# Mutating a minibinder against lumazine synthase

Target, 6,7-dimethyl-8-ribityllumazine synthase from Pseudomonadota: MHKGPTIAVIIGSFHRAYGEIMLAQARDTAISVGLQLDEPVWVPGSMEKPLALKKALKRADIVGAVTLGIIERGETGHGLVMAQAVIKSIIDLQLETMKPIGVGILGPEITAEQIQPRLEPYARDAVLAVSSMLRETENIPI

Starting minibinder, 87 residues: SAADENAIAAEYFKNKLKRLLEKFMRGDFSRFAGGGGDFEDLSPEEKKKLFLERMEELAEALSLYADEEEIEEARKAVEFARRLFAQ

A model of the two together, with the target as the first chain:
């Protein structure tokens, strides 16, 4: 069996059971596109994802990453501010490391009824984005 | 409301395992997770091995959220599939 390139998986643990569903879909999608998922790294929430992503992407054997989870509506309404900061950091990490990061983060402002049907497509699309970027940039000289 | 994330996960993994087991038992290895790509290039034996490995992973995930009776049912079903693969 051919082992494909390895990507990191960083998952927020606040909604642990939903994170496990997203991980399961990410694993299925990785198999279908010929990628290997590394052991998942669980972090408390989205604010911790940029640090974990940076640490993982420093490894030479990691060619990209996916990050998964949910930014729920909080009582204080700070979910939007957090989402903006986290997404900006992830974009910067891609440029810094020259490695693709697929984002499957539900929210901000997501309701409970909106969560369940989105778990699988968000996780799948995050992995597909990494797969696509690895193929599309393969021949671009630096 | 009263949505229980653990109950949702248990049902999810139970159903996902059931569908994969059904495909394995009838020899339907045409697709994995709705995708084509590198999976379709695998030999039939490699496909069966991947299905079995994935079923084992799903049973483990189910064990985190399901009750004891459901876990035992899943474990027995996967063991039966494993024995069929070894023949």
């Amino acid at each position: 069996m051919h082992k494909g390139p390895t990507i990191a998986v960083i998952i927020g643990s606040f909604h642990r059971a939903y994170g496990e569903i997203m991980l399961a879909q990410a694993r299925d999608t990785a198999i279908s596109v010929g990628l290997q998922l590394d052991e998942p790294v669980w972090v408390p929430g989205s604010m911790e994802k940029p640090l974990a992503l940076k640490k993982a992407l420093k490894r030479a054997d990691i060619v990209g990453a996916v990050t998964l989870g949910i930014i729920e509506r909080g009582e204080t309404g700070h979910g939007l501010v957090m989402a903006q900061a986290v997404i900006k950091s992830i974009i910067d990490l891609q440029l810094e490391t020259m490695k693709p990061i697929g984002v499957g983060i539900l929210g901000p402002e997501i309701t409970a009824e909106q969560i369940q049907p989105r778990l699988e497509p968000y996780a799948r699309d995050a992995v597909l984005a990494v797969s696509s970027m690895l193929r599309e940039t393969e021949n671009i000289p630096i | 409301s009263a949505a229980d994330e653990n109950a949702i996960a248990a049902e999810y993994f139970k159903n996902k395992l059931k569908r994969l087991l059904e495909k394995f038992m009838r020899g339907d290895f045409s697709r994995f997770a709705g995708g084509g790509g590198d999976f379709e290039d695998l030999s039939p034996e490699e496909k069966k091995k991947l299905f079995l490995e994935r079923m084992e992973e799903l049973a483990e995930a189910l064990s985190l959220y399901a009750d004891e009776e459901e876990i035992e049912e899943a474990r027995k079903a996967v063991e039966f599939a494993r024995r069929l693969f070894a023949q």

The site follows a target helix and its flanking loops, from His15 to Gly34. It mixes nonpolar surface (Tyr18, Ile21, Ala24, Ile31) with acidic side chains (Glu20, Asp28 and nearby Glu120). The binder meets it with its first two helices and the loop between them.

All structures and outcomes here are computed, so treat them as plausible estimates rather than measurements.

## Round 1: E46N

Binder Glu46, in helix 2, only grazes target Met1. The mutant comes out level with the start in the prediction and is not kept. Asparagine makes the same marginal contact, suggesting that the charge matters little here.

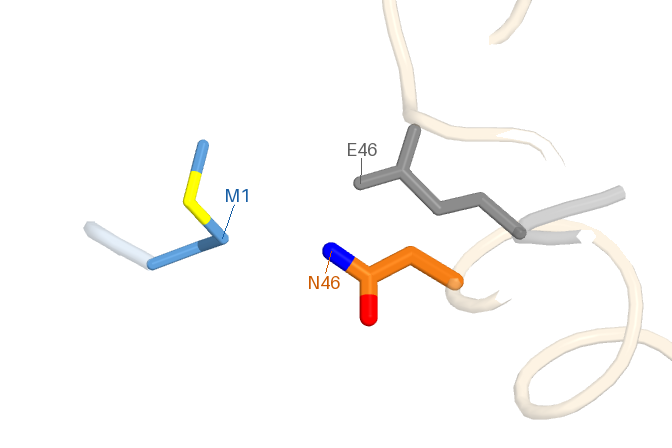
E46N beside target Met1, with the old side chain gray, the new one orange and the target blue. Throughout, dashed lines are the polar contacts of just the one model drawn; some don't hold up in repeat predictions, and the text doesn't count them.

## Round 2: G35Q and L64K

Gly35 in the binder loop brushes target Ser32, and Leu64 in helix 2 just reaches target Glu20. The pair comes out ahead in the prediction and becomes the current lead.

Gln35 now rests against Ser32, while Lys64 forms a salt bridge with Glu20. Binder Asp38 also pairs with target Arg135. Both added packing and a positive charge beside an acid could help, and their shares cannot be separated.

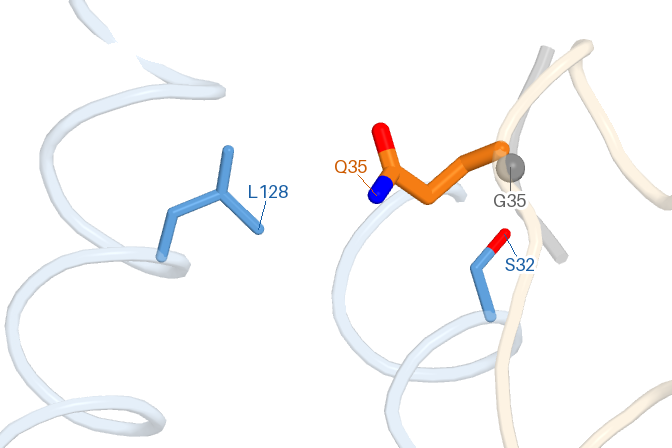
G35Q with target Ser32 and Leu128.

## Round 3: G36Q and R54I

Binder Gly36, in the loop, skims target Ser32. Arg54, in helix 2, hydrogen-bonds to the backbone of target Ala24 and forms a salt bridge with target Asp28. The prediction puts this variant far behind the current lead.

Gln36 gains a hydrogen bond to target Arg135, but Ile54 merely grazes target Ile31. Isoleucine can replace neither of arginine's polar interactions, which is probably the larger effect.

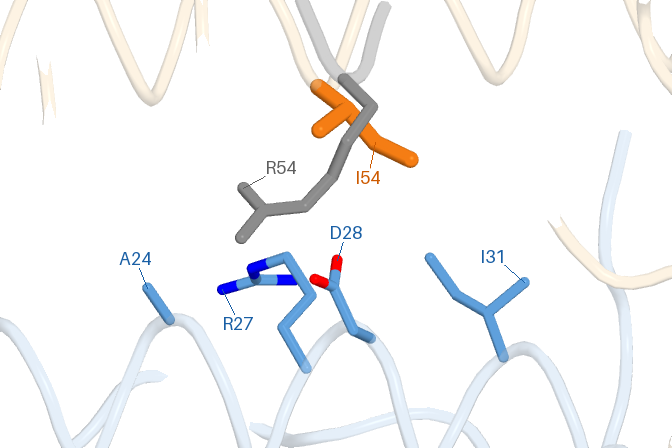
R54I with target Ala24, Arg27, Asp28 and Ile31.

## Round 4: E5L and E53R

Binder Glu5, in helix 1, lies against target His15 and Tyr18 and hydrogen-bonds to the histidine. Glu53, in helix 2, hardly reaches target Met1. The variant comes out far behind in the prediction.

No reliable binding arrangement emerges. Leucine's inability to make the hydrogen bond is a plausible cause, though Arg53 may contribute.

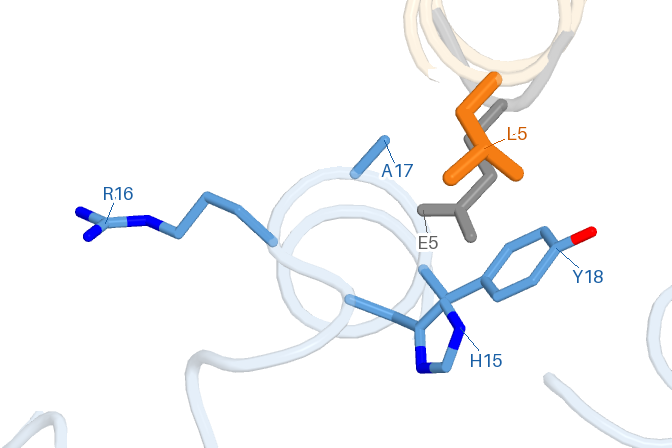
E5L with target His15, Arg16, Ala17 and Tyr18.

## Round 5: Q35G, F39G and L84M

In the binder loop, Gln35 rests on target Ser32 and Phe39 shares a backbone hydrogen bond with it. Leu84, in helix 3, has no lasting target contact. Together the mutations come out behind in the prediction.

Gly35 only brushes Ser32, neither Gly39 nor Met84 engages the target, and binder Asp38 loses its backbone bond to Ser32. The extra glycines may leave the loop too flexible.

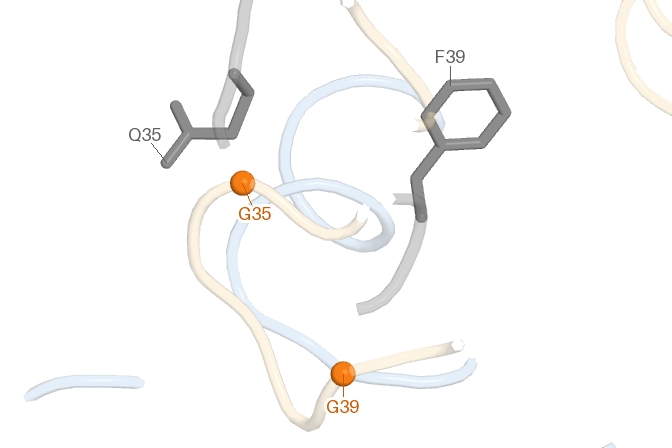
Q35G and F39G, with the old binder laid onto the new pose.

## Round 6: E5H

Binder Glu5, which contacts target His15 and Tyr18, now changes alone. Histidine falls behind in the prediction.

His5 still leans on Tyr18 but loses the His15 hydrogen bond, and binder Ala9 and Phe13 lose their packing against target Ile21. Glutamate therefore seems to help seat helix 1.

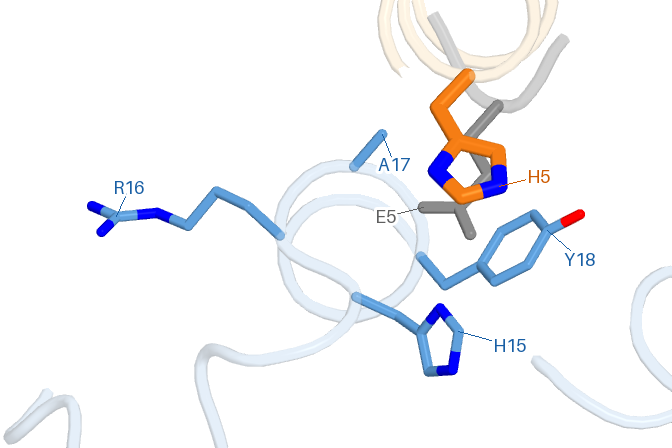
E5H with target His15, Arg16, Ala17 and Tyr18.

## Round 7: A33T, E46Q and L50K

Ala33 in the binder loop sits against target Asp28. In helix 2, Glu46 now has no stable partner and Leu50 contacts target Met1. This combination lands far behind in the prediction.

Thr33 scarcely meets Asp28, Gln46 and Lys50 hold no target contact, and binder Gln35 loses its packing on target Ser32. Branched threonine may fit the loop poorly, or lysine may be unsuited to a nonpolar position.

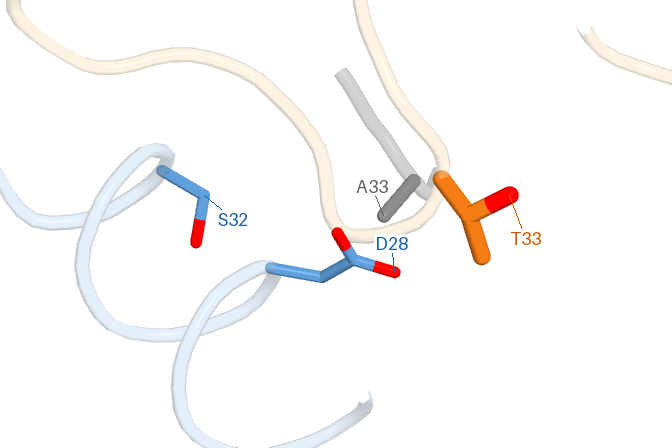
A33T with target Asp28 and Ser32.

## Round 8: E5P, E53Q and Y65G

Binder Glu5 bonds to target His15, Glu53 grazes target Met1, and Tyr65 in helix 2 covers target Ala17 and Glu20. In the prediction, the triple mutant comes out far behind.

The binder cannot be placed with confidence. Proline cannot supply glutamate's hydrogen bond and glycine removes an aromatic surface, so either could be responsible.

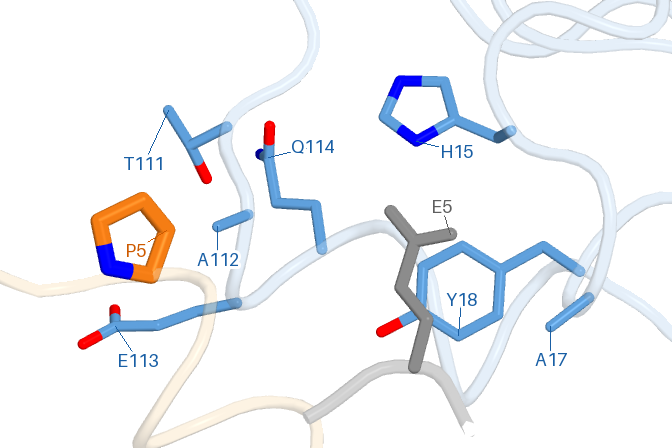
E5P laid onto the earlier design's pose, near target residues including His15, Ala17 and Tyr18.

## Round 9: G36A

Binder Gly36 makes only glancing contact with target Ser32. Alanine comes out ahead in the prediction and joins the current lead.

Ala36 itself just brushes target Ser32 and Val33, while binder Arg54 gains packing against target Ile31, despite nearing the like-charged target Arg27. Since alanine restricts backbone motion, the benefit may come from a steadier loop.

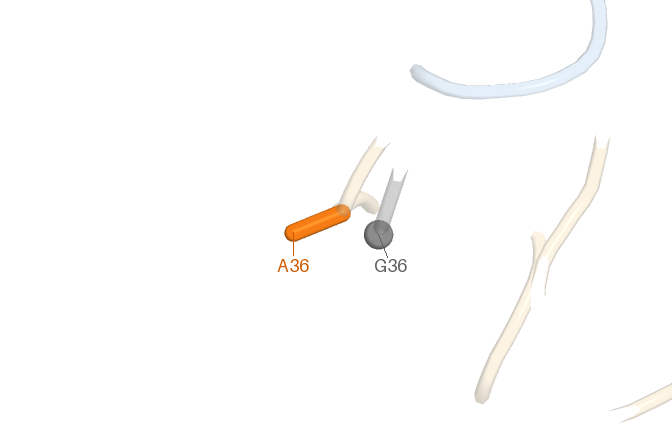
G36A in the binder.

## Round 10: N6Y, Q35A and A36L

Binder Asn6, in helix 1, grazes target Ala17. Gln35 lies against target Ser32 and Leu128, and Ala36 skims target Ser32 and Val33. The prediction places the variant behind the current lead.

Tyr6 and Leu36 add bulk without closer contact, Ala35 gives up glutamine's packing, and binder Phe39 loses its backbone bond to Ser32. A less well seated loop is the likely cost.

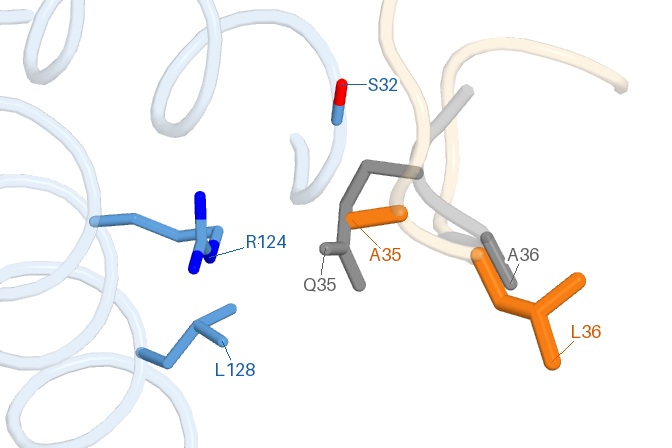
Q35A and A36L with target Ser32, Arg124 and Leu128.

## Round 11: A33P

In the current lead, binder Ala33 lightly touches target Asp28 and Ser32. Proline comes out far behind in the prediction.

Pro33 has no persistent contact, binder Asp38 loses its backbone bond to Ser32, and binder Lys16 parts from target Ala24 and Glu120. As may be true of threonine, proline probably disfavors the loop shape that alanine allows.

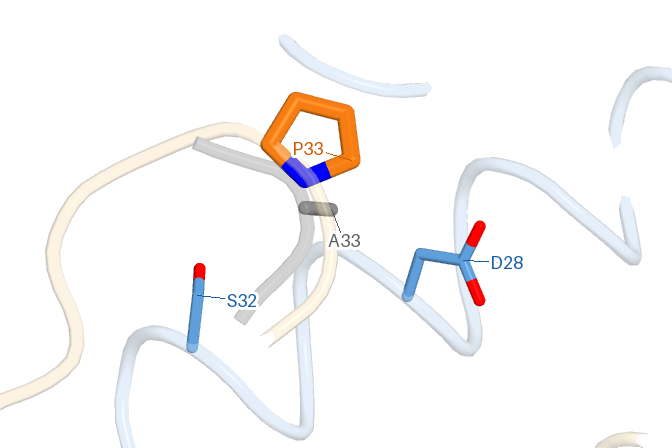
A33P with target Asp28 and Ser32.

## Round 12: E5D, F39Y and L50F

Binder Glu5 bonds to target His15, Phe39 rests on target Ile31 and Ser32, and Leu50 just reaches Ile31. These mutations finish far behind in the prediction.

With no dependable placement of the binder, contacts cannot explain the result. Aspartate may be too short to reach His15, or the larger side chains may crowd Ile31.

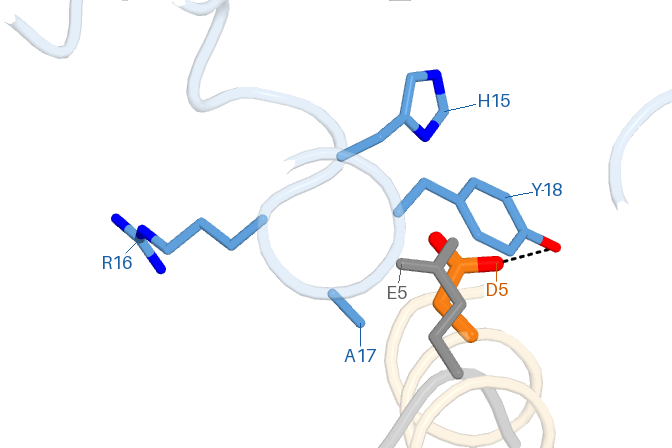
E5D with target His15, Arg16, Ala17 and Tyr18.

## Round 13: L50I

Binder Leu50 sits at the edge of contact with target Ile31. Its isomer comes out ahead in the prediction and is carried forward.

Ile50 now packs against Ile31. Moving the branch nearer the backbone apparently improves the nonpolar fit without adding volume or charge.

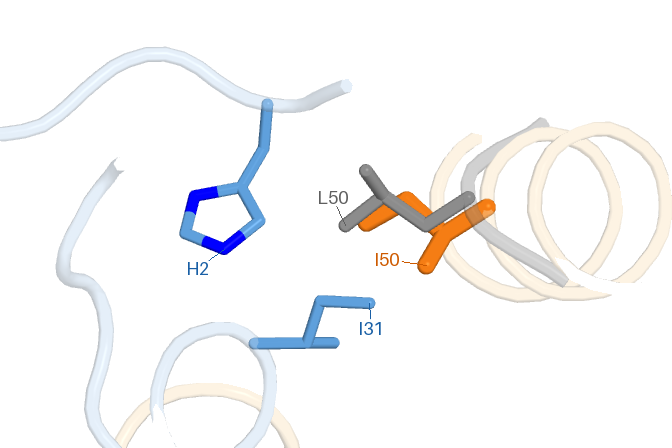
L50I with target His2 and Ile31.

## Round 14: D38S, E53K and A61V

Asp38 in the binder loop meets the target through a backbone bond to Ser32, packing on Val33 and a salt bridge with Arg135. In helix 2, Glu53 grazes target Met1 and Ala61 has no regular partner. The set comes out ahead in the prediction and becomes the current lead.

Ser38 gives up the salt bridge but keeps the Ser32 bond and adds hydrogen bonds to the backbone of target Val33 and Gly34. Lys53 holds no contact, and Val61 brushes target Glu20. A small hydroxyl suits exposed backbone, although no variant isolates its contribution.

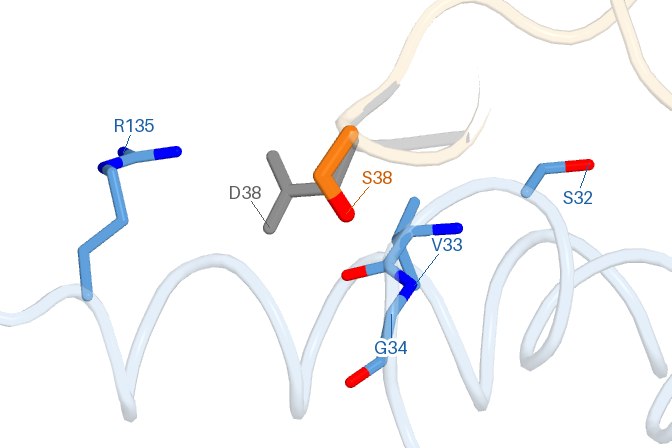
D38S with target Ser32, Val33, Gly34 and Arg135.

## Round 15: N6L, Y12M and F32Y

In binder helix 1, Asn6 skims target Ala17, while Tyr12 lies on target Ile21 and Glu120, hydrogen-bonding to the latter. Loop residue Phe32 covers target Asp28, Ile31 and Ser32. The prediction leaves this variant far behind.

Its position on the target is uncertain. Methionine lacks tyrosine's ring and hydroxyl, and a new hydroxyl at position 32 may be hard to accommodate; either could matter.

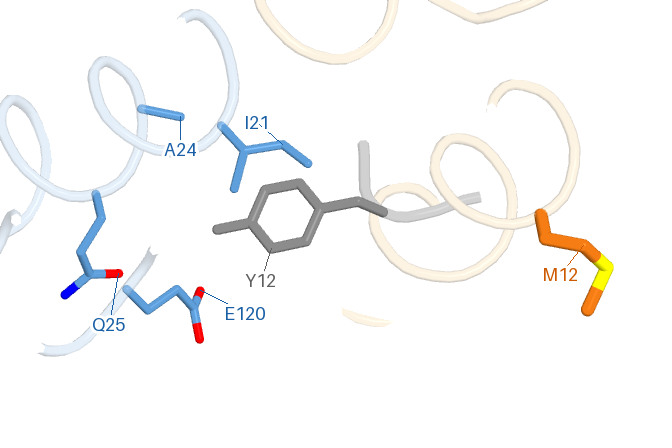
Y12M laid onto the earlier design's pose, with target Ile21, Ala24, Gln25 and Glu120.

## Round 16: F13I

Binder Phe13, in helix 1, spans target Glu20, Ile21 and Ala24. Isoleucine comes out far behind in the prediction.

Ile13 retains only a light touch on Ala24, and new packing by binder Ala9 and Val61 does not compensate. Being hydrophobic seems insufficient here without the ring's reach and breadth.

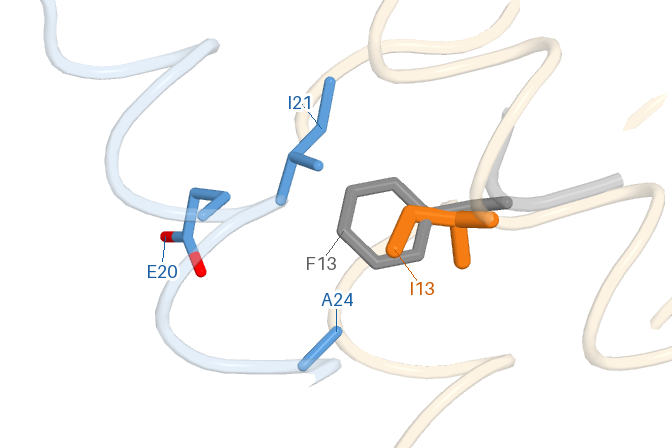
F13I with target Glu20, Ile21 and Ala24.

## The resulting design

The lead from round 14 is the best overall, carrying G35Q, G36A, D38S, L50I, E53K, A61V and L64K. It comes out far ahead of the start in the prediction, with a confidently modelled interface.

Its sequence: SAADENAIAAEYFKNKLKRLLEKFMRGDFSRFAGQAGSFEDLSPEEKKKIFLKRMEELAEVLSKYADEEEIEEARKAVEFARRLFAQ

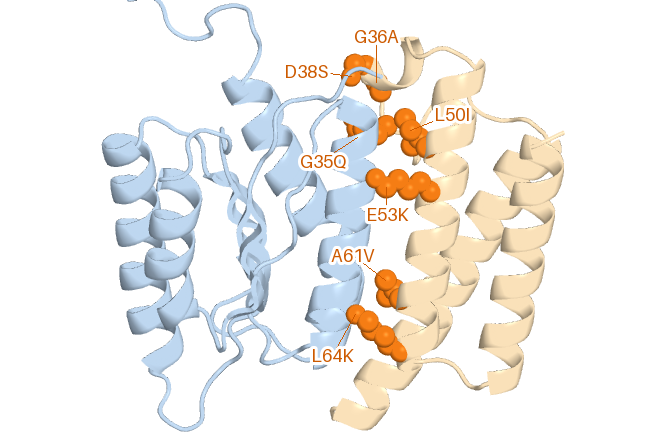
The whole final complex, with the target pale blue, the binder pale orange and the mutated side chains as orange spheres.

## What this target wants from a binder

In binder helix 1, the predictions favor glutamate at position 5 for target His15, and aromatic Tyr12 and Phe13 over target Ile21. The best design answers the target's acids with positive charges: Lys16 and Arg54 for Asp28, and Lys64 for Glu20, where binder Tyr65 also packs. Nonpolar binder residues Phe32, Phe39 and Ile50 gather around target Ile31.

In the binder loop, the predictions favor small alanines at 33 and 36, glutamine at 35 against target Ser32, and probably serine at 38 for backbone hydrogen bonds.

They argue against histidine at binder position 5, isoleucine at 13 and proline at 33. Less certainly, because those mutations came in groups, they also disfavor extra loop glycines, a charge or ring at 50, and the loss of Tyr12, Arg54 or Tyr65.